The target is a glutaredoxin domain-containing protein from Plasmodiophora brassicae.

Target sequence: MGSSSSKVQLTPEQVTDQYIKSAFIVMFSRTWCLYCKRLKKLLRQLNVDVAIIEVNKHENGSAIMNVLPSISGCQTTPQLFVGGQFVGGSDDVHRLHAEGKFLPLIEERRSSWNK

Starting antibody Fv, numbered sequentially along each chain: VH: EVKLVESGGGLVKPGGSLKLSCAASGFTFSKYDMSWVRQTADKRLEWVASIWVDGSTYYSGSVKGRFTISRDIARNILYLQMSSLRSEDTAMYYCAREGLIDINFDHWGQGTLVTVSS VL: DVVVTQTPLSLPVSLGDQASISCRSSEVLTTPSGISYLEWYLQKPGQSPKLLIYKASNRFPGVPDRFSGSGSGTDFTLKISRVEAEDLGVYYCFDDSREVYKFGGGTKLEIK

Computed backbone of the complex, before any changes:
């Protein structure tokens, strides 16, 4: 049964992957989420540029959040991706930073991304 | 030195309106989340409203729909527009800067008094 | 909503005493990674509140080491090892672990 459009359509998983890869660092966020606020504050302090997708305001936000658990294993916000790969939520990134591992992770992935 | 100076308080009748200002200096205003916190005569503190760096605004349930937080980044001023004022809104209103990384109100102004009385 | 309860409401002391102030919450404030987003403020007479402790136990710069914060989960404590005259005032705990910020009701530290 054909739709009114015969164009190739991306699956929800493919669309979400496009958002994940839309910038070097992508954060899925909700504007009212306190853990999202905390991660934003950390990234500002570290001078880390991030593309933020506010899923509570985005037309595809519900579809993205339905798919993200299958990619990241995480159902909540925030979710941070660096170089197209999941890093974690607020607690995870704060822990990596406290261990001195977050900025080196970014620089390692940046060299692969710039290709 | 971080400095926050509130103004615009005064006596107002119930149902009235008032606009508070907070002049900020000594830091890059656009890089910090800002809040209003009030203190009633019994010394209880109550968070009122916040504006985040991204422009999002948040309100306590007691003021939502009546108060509007805003800012002028070019002039380094935080505002609180208060409408439909009630006697319960009588308080000292403080401007507060939210700190970076896991710190909230790291600097407070001196406060400006709002009295709502007939 | 999270409810935070401070005890005692008034704490009369002599200078040089140790003082202990409790803050209890209706919900767990500690994240799975062990971070407790609880703060302590002091408001001295005639002044605005000032931050003393953040993340339950970290002293804000310039705060004397006689102040110490501790606790996790739902129970938190601020201790002053030797009370000085400049420590008198009202102490507040503050919870920002949820979407709505909550202050405790305050504890007045005063001379006997």
């Amino acid at each position: 049964m054909g739709s009114s459009s015969s164009k190739v359509q991306l699956t929800p998983e493919q669309v979400t992957d496009q958002y994940i890869k839309s910038a070097f660092i992508v954060m899925f966020s909700r504007t009212w989420c306190l853990y999202c606020k905390r991660l934003k504050k950390l990234l500002r302090q570290l001078n880390v540029d991030v593309a933020i997708i506010e899923v509570n305001k985005h037309e595809n936000g519900s579809a993205i959040m339905n798919v993200l658990p299958s990619i990241s294993g995480c159902q909540t916000t925030p979710q941070l991706f660096v170089g197209g790969q999941f890093v974690g939520g607020s607690d995870d990134v704060h822990r990596l930073h406290a261990e001195g591992k977050f900025l080196p992770l970014i620089e390692e992935r940046r060299s692969s991304w710039n290709k | 030195e971080v400095k926050l100076v509130e103004s615009g308080g005064g006596l107002v009748k119930p149902g009235g309106s008032l606009k508070l200002s907070c002049a900020a200096s000594g830091f890059t205003f656009s890089k910090y989340d800002m809040s209003w916190v009030r203190q009633t005569a019994d010394k209880r503190l109550e968070w009122v409203a916040s504006i985040w760096v991204d422009g999002s605004t948040y309100y306590s349930g007691s003021v939502k729909g009546r108060f509007t937080i805003s800012r002028d980044i070019a002039r380094n001023i935080l505002y609180l527009q208060m409408s439909s004022l009630r006697s319960e809104d009588t308080a000292m209103y403080y401007c507060a800067r939210e700190g970076l990384i896991d710190i909230n109100f790291d600097h407070w102004g001196q406060g400006t008094l709002v009295t709502v009385s007939s | 909503d999270v409810v935070v309860t401070q005890t005692p409401l008034s704490l009369p002391v002599s200078l040089g005493d140790q003082a202990s102030i409790s803050c209890r919450s209706s919900e767990v404030l500690t994240t799975p990674s062990g971070i407790s987003y609880l703060e302590w403020y002091l408001q001295k007479p005639g002044q605005s509140p000032k931050l003393l402790i953040y993340k339950a136990s970290n002293r804000f710069p310039g705060v004397p080491d006689r102040f110490s914060g501790s606790g996790s989960g739902t129970d938190f404590t601020l201790k002053i090892s030797r009370v000085e005259a400049e420590d008198l005032g009202v102490y507040y705990c503050f919870d920002d672990s949820r979407e709505v910020y909550k202050f405790g009701g305050g504890t007045k530290l005063e001379i006997k």

All structures and binding outcomes here were computed, not measured.

## Variant 1

Light-chain S33Y in CDR-L1 weakened predicted binding. Serine had hydrogen-bonded to target Asp91. The much larger tyrosine may have disturbed that contact, but the complex was too uncertain to tell, and the starting design remained the current lead.

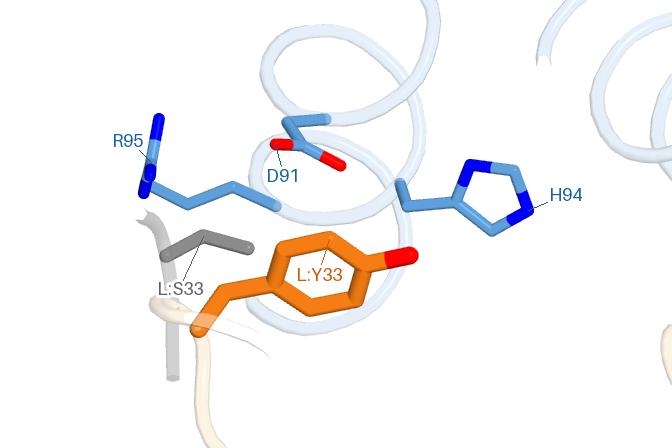
Light-chain S33Y, with the old side chain gray, the new one orange, and target Asp91, His94 and Arg95 blue. Dashes in these pictures mark polar contacts in a single prediction; the discussion ignores those that don't recur across predictions.

## Variant 2

Predicted binding was stronger with light-chain D96W in CDR-L3. The position gave up a salt bridge to target Arg38, kept its backbone hydrogen bond and gained packing against the same arginine. A broad indole suits arginine's flat guanidinium group and aliphatic stem, which probably outweighed the lost charge pair. This became the current lead.

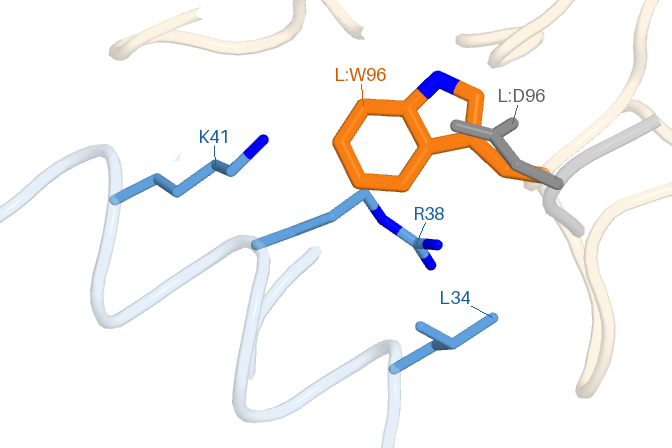
Light-chain D96W with target Leu34, Arg38 and Lys41.

## Variant 3

Heavy-chain Y58W with light-chain P32I and R98H gave weaker predicted binding. In CDR-H2, Tyr58 had hydrogen-bonded to the backbone of target Thr31 and Trp32 and packed against both. Tryptophan, lacking the hydroxyl, kept only the Trp32 packing. The other two sites had been marginal contacts, but light-chain Thr31 lost its bond to target Asp91 and light-chain Trp96 its packing against Arg38, so the cost may have been shared.

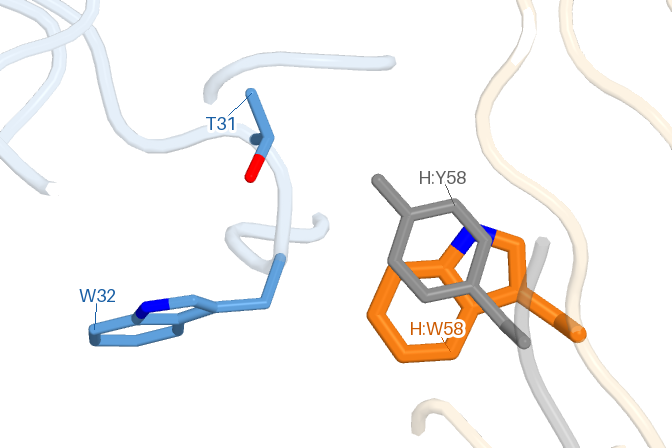
Heavy-chain Y58W with target Thr31 and Trp32.

## Variant 4

Heavy-chain N104L in CDR-H3 made predicted binding weaker. Asparagine had no consistent target contact. Leucine grazed target Lys37, while heavy-chain Asp33 stopped packing against that lysine, suggesting that the new hydrophobic group unsettled a more useful contact.

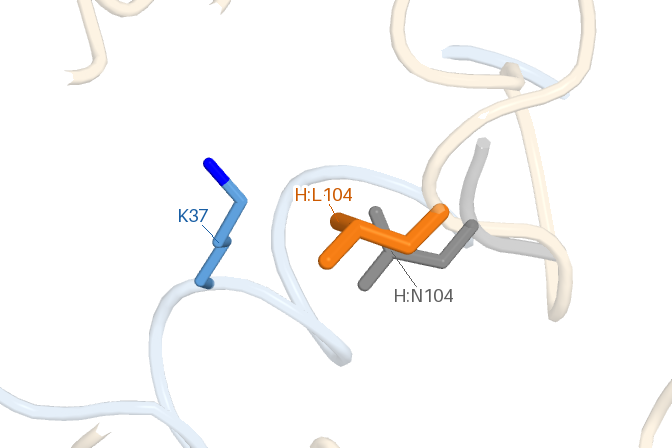
Heavy-chain N104L with target Lys37.

## Variant 5

With heavy-chain L100K and light-chain S33R and Y37E, predicted binding was far weaker, and no reliable pose emerged. Leu100 had lain near target Lys41, where another lysine could be repelled. Ser33 had bonded to target Asp91, and Tyr37 in CDR-L1 had rested against target Arg38. Any of the three changes could have contributed.

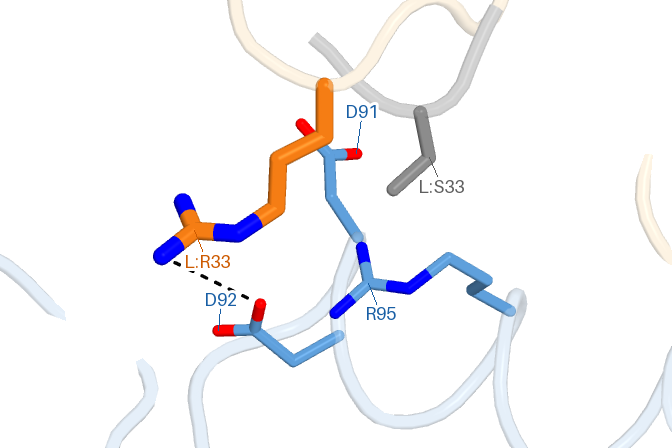
Light-chain S33R with target Asp91, Asp92 and Arg95.

## Variant 6

Heavy-chain D102N plus light-chain Y37Q and W96E sharply weakened predicted binding. Asp102 had hydrogen-bonded to target His94, and both aromatic residues had packed against target Arg38. The new contacts were uncertain, but stripping two rings from around that arginine is a plausible cause, even with glutamate offering a complementary charge.

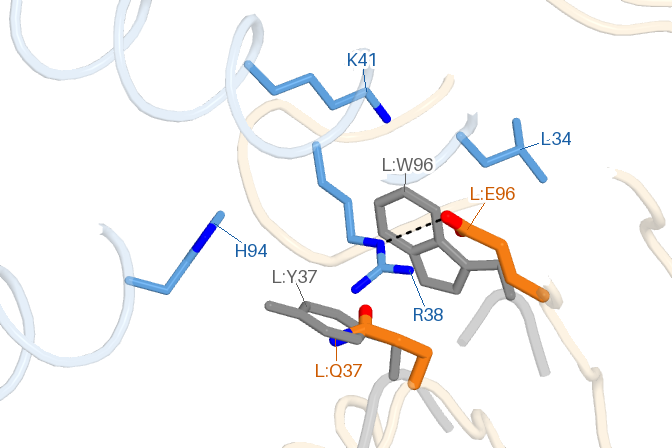
Light-chain W96E and Y37Q with target Leu34, Arg38, Lys41 and His94.

## Variant 7

Predicted binding fell steeply with heavy-chain I103R and light-chain Y37R and S97D. Ile103 and Ser97 had used their backbones to bond to target Lys41 and Arg38, respectively. The antibody could not be placed reliably, perhaps because it lost the Tyr37 ring while bringing two arginines toward an already positive helix.

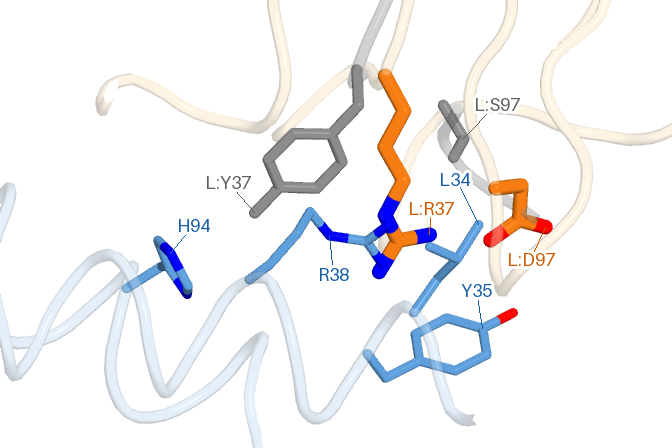
Light-chain Y37R and S97D, laid onto the earlier design's pose, with target Leu34, Tyr35, Arg38 and His94.

## Variant 8

Light-chain Y37F alone gave weaker predicted binding. Phenylalanine packed against target Arg38 as tyrosine had. The hydroxyl therefore seemed to matter, although the contacts did not show why.

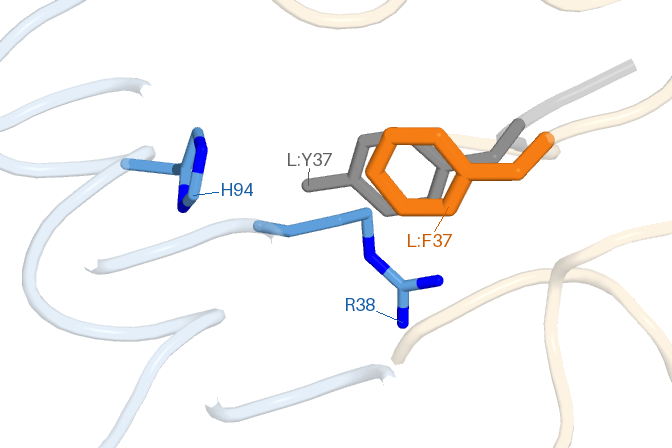
Light-chain Y37F with target Arg38 and His94.

## Variant 9

Together, heavy-chain Y58E, L100V and D102E weakened predicted binding. Glu58 still touched target Trp32 but lost tyrosine's hydrogen bonds to the target backbone and its packing against Thr31. The longer Glu102 only brushed target His94, where aspartate had made a hydrogen bond, and position 100 remained peripheral. The lost polar contacts offer a likely explanation, though no substitution was isolated.

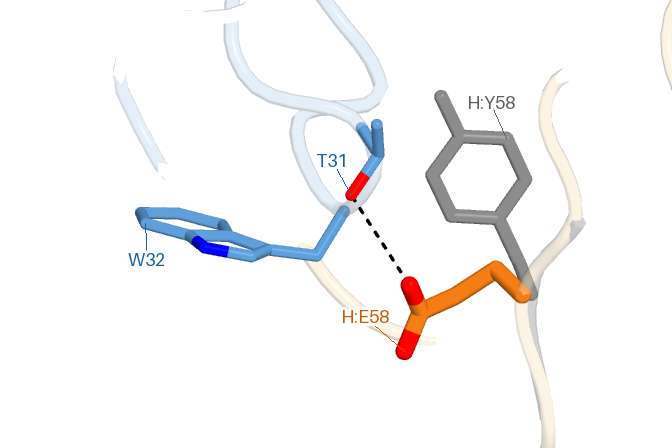
Heavy-chain Y58E with target Thr31 and Trp32, the old binder laid onto the new pose.

## Variant 10

Predicted binding was weaker for heavy-chain V53D and L100D combined with light-chain Y37F. Val53 had packed against target Arg44, and Leu100 had skimmed Lys41 and Gln45. Acids might seem suited to those basic neighbours, but no dependable complex resulted. Since Y37F was unfavorable alone, the aspartates' own effect remained unclear.

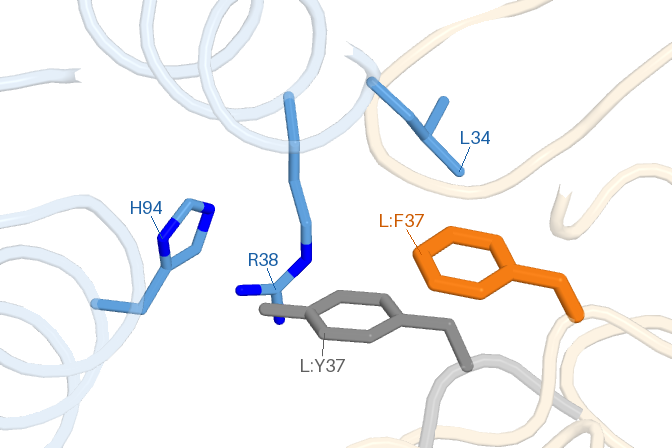
Light-chain Y37F with target Leu34, Arg38 and His94.

## Variant 11

Heavy-chain I101V with light-chain T31N and S33Y made predicted binding far stronger. Whereas Ser33 had bonded only to target Asp91, Tyr33 packed against Asp91, Asp92 and Arg95 and hydrogen-bonded to Asp92. Asn31 kept threonine's hydrogen bond to Asp91 and added packing, while Val101 preserved the contacts with target Leu42 and Gln45. Light-chain Ser97 also gained a backbone hydrogen bond to target Tyr35.

The broader CDR-L1 contact is a plausible source of the gain. However, S33Y alone had hurt the starting design, so any benefit apparently depended on its partners or the inherited Trp96. All three substitutions were carried into the current lead.

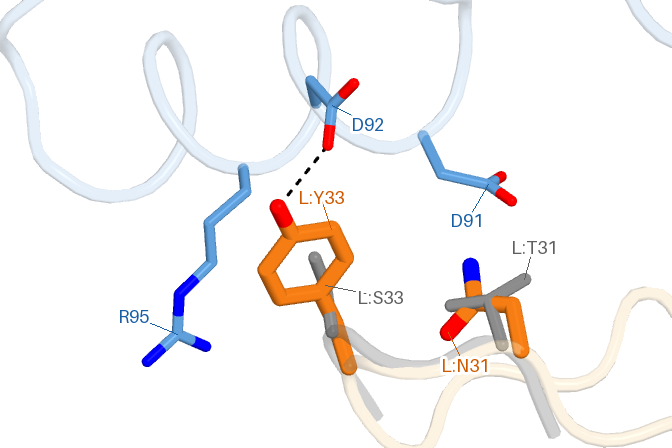
Light-chain S33Y and T31N with target Asp91, Asp92 and Arg95.

## Variant 12

Heavy-chain V53M in CDR-H2 led to weaker predicted binding. Both side chains packed against target Arg44, so the contacts did not explain the difference. Flexible methionine may cost more to hold still than compact valine.

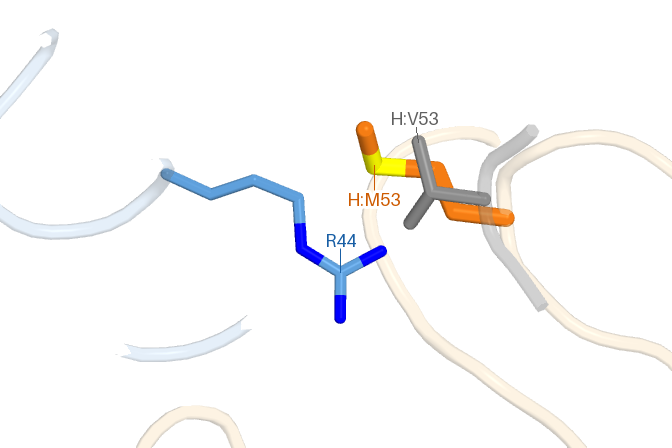
Heavy-chain V53M with target Arg44.

## Variant 13

Predicted binding was much weaker after heavy-chain E98M in CDR-H3. Glutamate had formed a salt bridge with target Lys37. Methionine is similar in size but neutral, and it left the pose uncertain, suggesting that this charge pair anchored the interface.

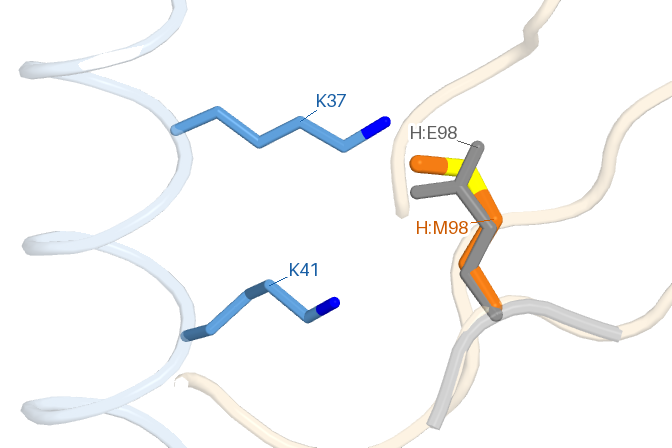
Heavy-chain E98M, laid onto the earlier design's pose, with target Lys37 and Lys41.

## Variant 14

Combining heavy-chain D102H with light-chain Y37D and S97Q greatly weakened predicted binding. In the current lead, Asp102 only grazed target His94, and Ser97 bonded to target Tyr35 and Arg38 through its backbone. Losing the Tyr37 ring beside Arg38 is thus a natural suspect, though there was no trustworthy pose to check.

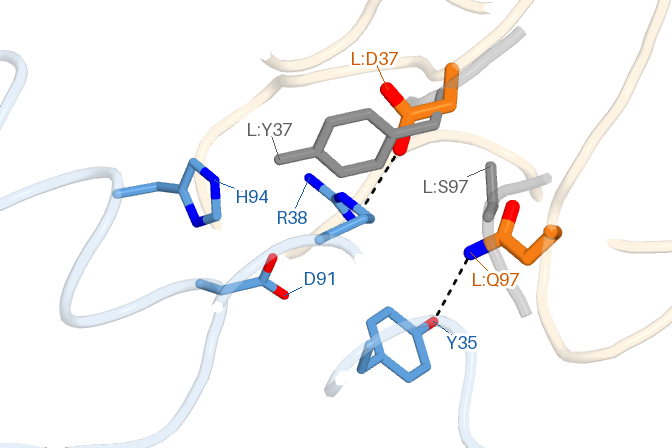
Light-chain S97Q and Y37D with target Tyr35, Arg38, Asp91 and His94.

## Variant 15

Heavy-chain D33G and Y58F with light-chain Y101I left predicted binding far weaker. Asp33 in CDR-H1 had packed against target Lys37 and formed a salt bridge with Arg44. Tyr58 had bonded to the target's Thr31 backbone, while Tyr101 in CDR-L3 had touched target Leu34 and bonded to Lys37. Each substitution removed an interacting polar group, and together they may explain why the complex could not be modelled reliably.

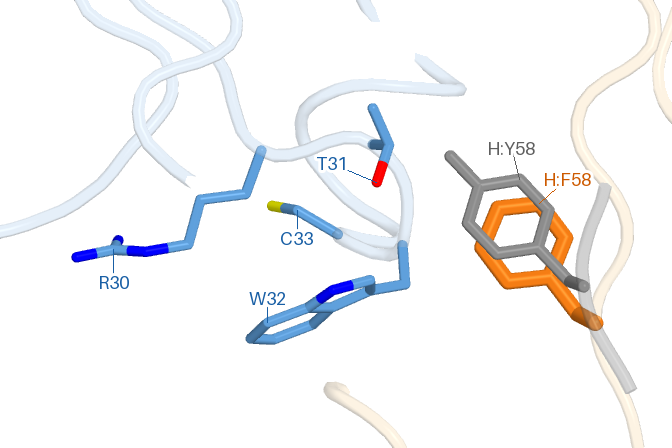
Heavy-chain Y58F with target Arg30, Thr31, Trp32 and Cys33.

## Variant 16

With light-chain Y37L, predicted binding was much weaker. Tyrosine had lain against target Arg38, whereas leucine gave no clear binding arrangement. Phenylalanine's milder penalty in an earlier lead suggests that a flat aromatic ring mattered here more than hydrophobicity alone.

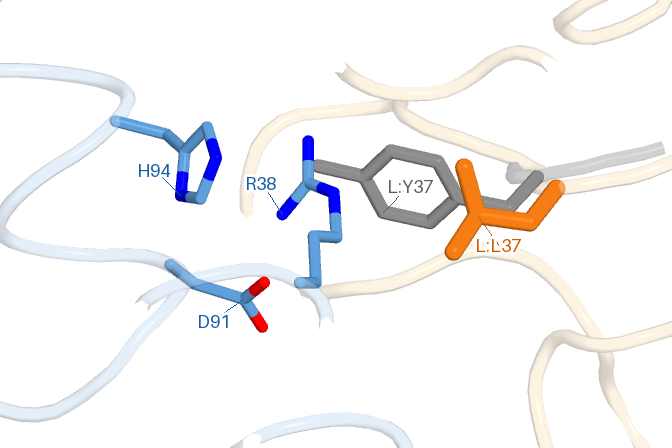
Light-chain Y37L with target Arg38, Asp91 and His94.

## The final design and what the predictions favor

Variant 11 was best overall, with far stronger predicted binding than the start. It carried heavy-chain I101V and light-chain T31N, S33Y and D96W.

Final sequence: VH: EVKLVESGGGLVKPGGSLKLSCAASGFTFSKYDMSWVRQTADKRLEWVASIWVDGSTYYSGSVKGRFTISRDIARNILYLQMSSLRSEDTAMYYCAREGLVDINFDHWGQGTLVTVSS VL: DVVVTQTPLSLPVSLGDQASISCRSSEVLTNPYGISYLEWYLQKPGQSPKLLIYKASNRFPGVPDRFSGSGSGTDFTLKISRVEAEDLGVYYCFDWSREVYKFGGGTKLEIK

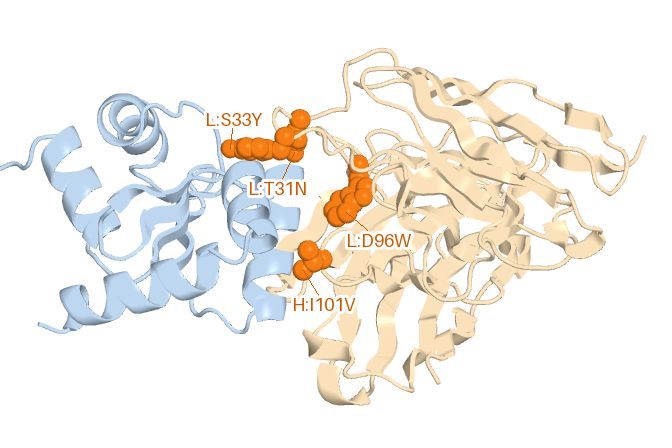
The whole final complex, with the target pale blue, the binder pale orange and side chains that differ from the start as orange spheres.

The predictions favor treating the target's neighbouring basic residues differently. Around Arg38, they favor aromatic packing from light-chain Trp96 and Tyr37. At Lys37, they favor an acidic partner, heavy-chain Glu98, probably supported by heavy-chain Asp33 and light-chain Tyr101.

Beyond that core, they favor light-chain Asn31 and Tyr33 against target Asp91, Asp92 and Arg95, a pairing seen only alongside heavy-chain Val101. They also favor compact heavy-chain Val53 beside target Arg44 and, judging from combined substitutions, heavy-chain Tyr58 with its ring and hydroxyl at the target's Thr31–Trp32 loop.

The changes to avoid are replacing light-chain Tyr37, neutralizing heavy-chain Glu98 and putting leucine at heavy-chain position 104. Trading packing residues for acids simply because this target surface is positive found no support in the predictions.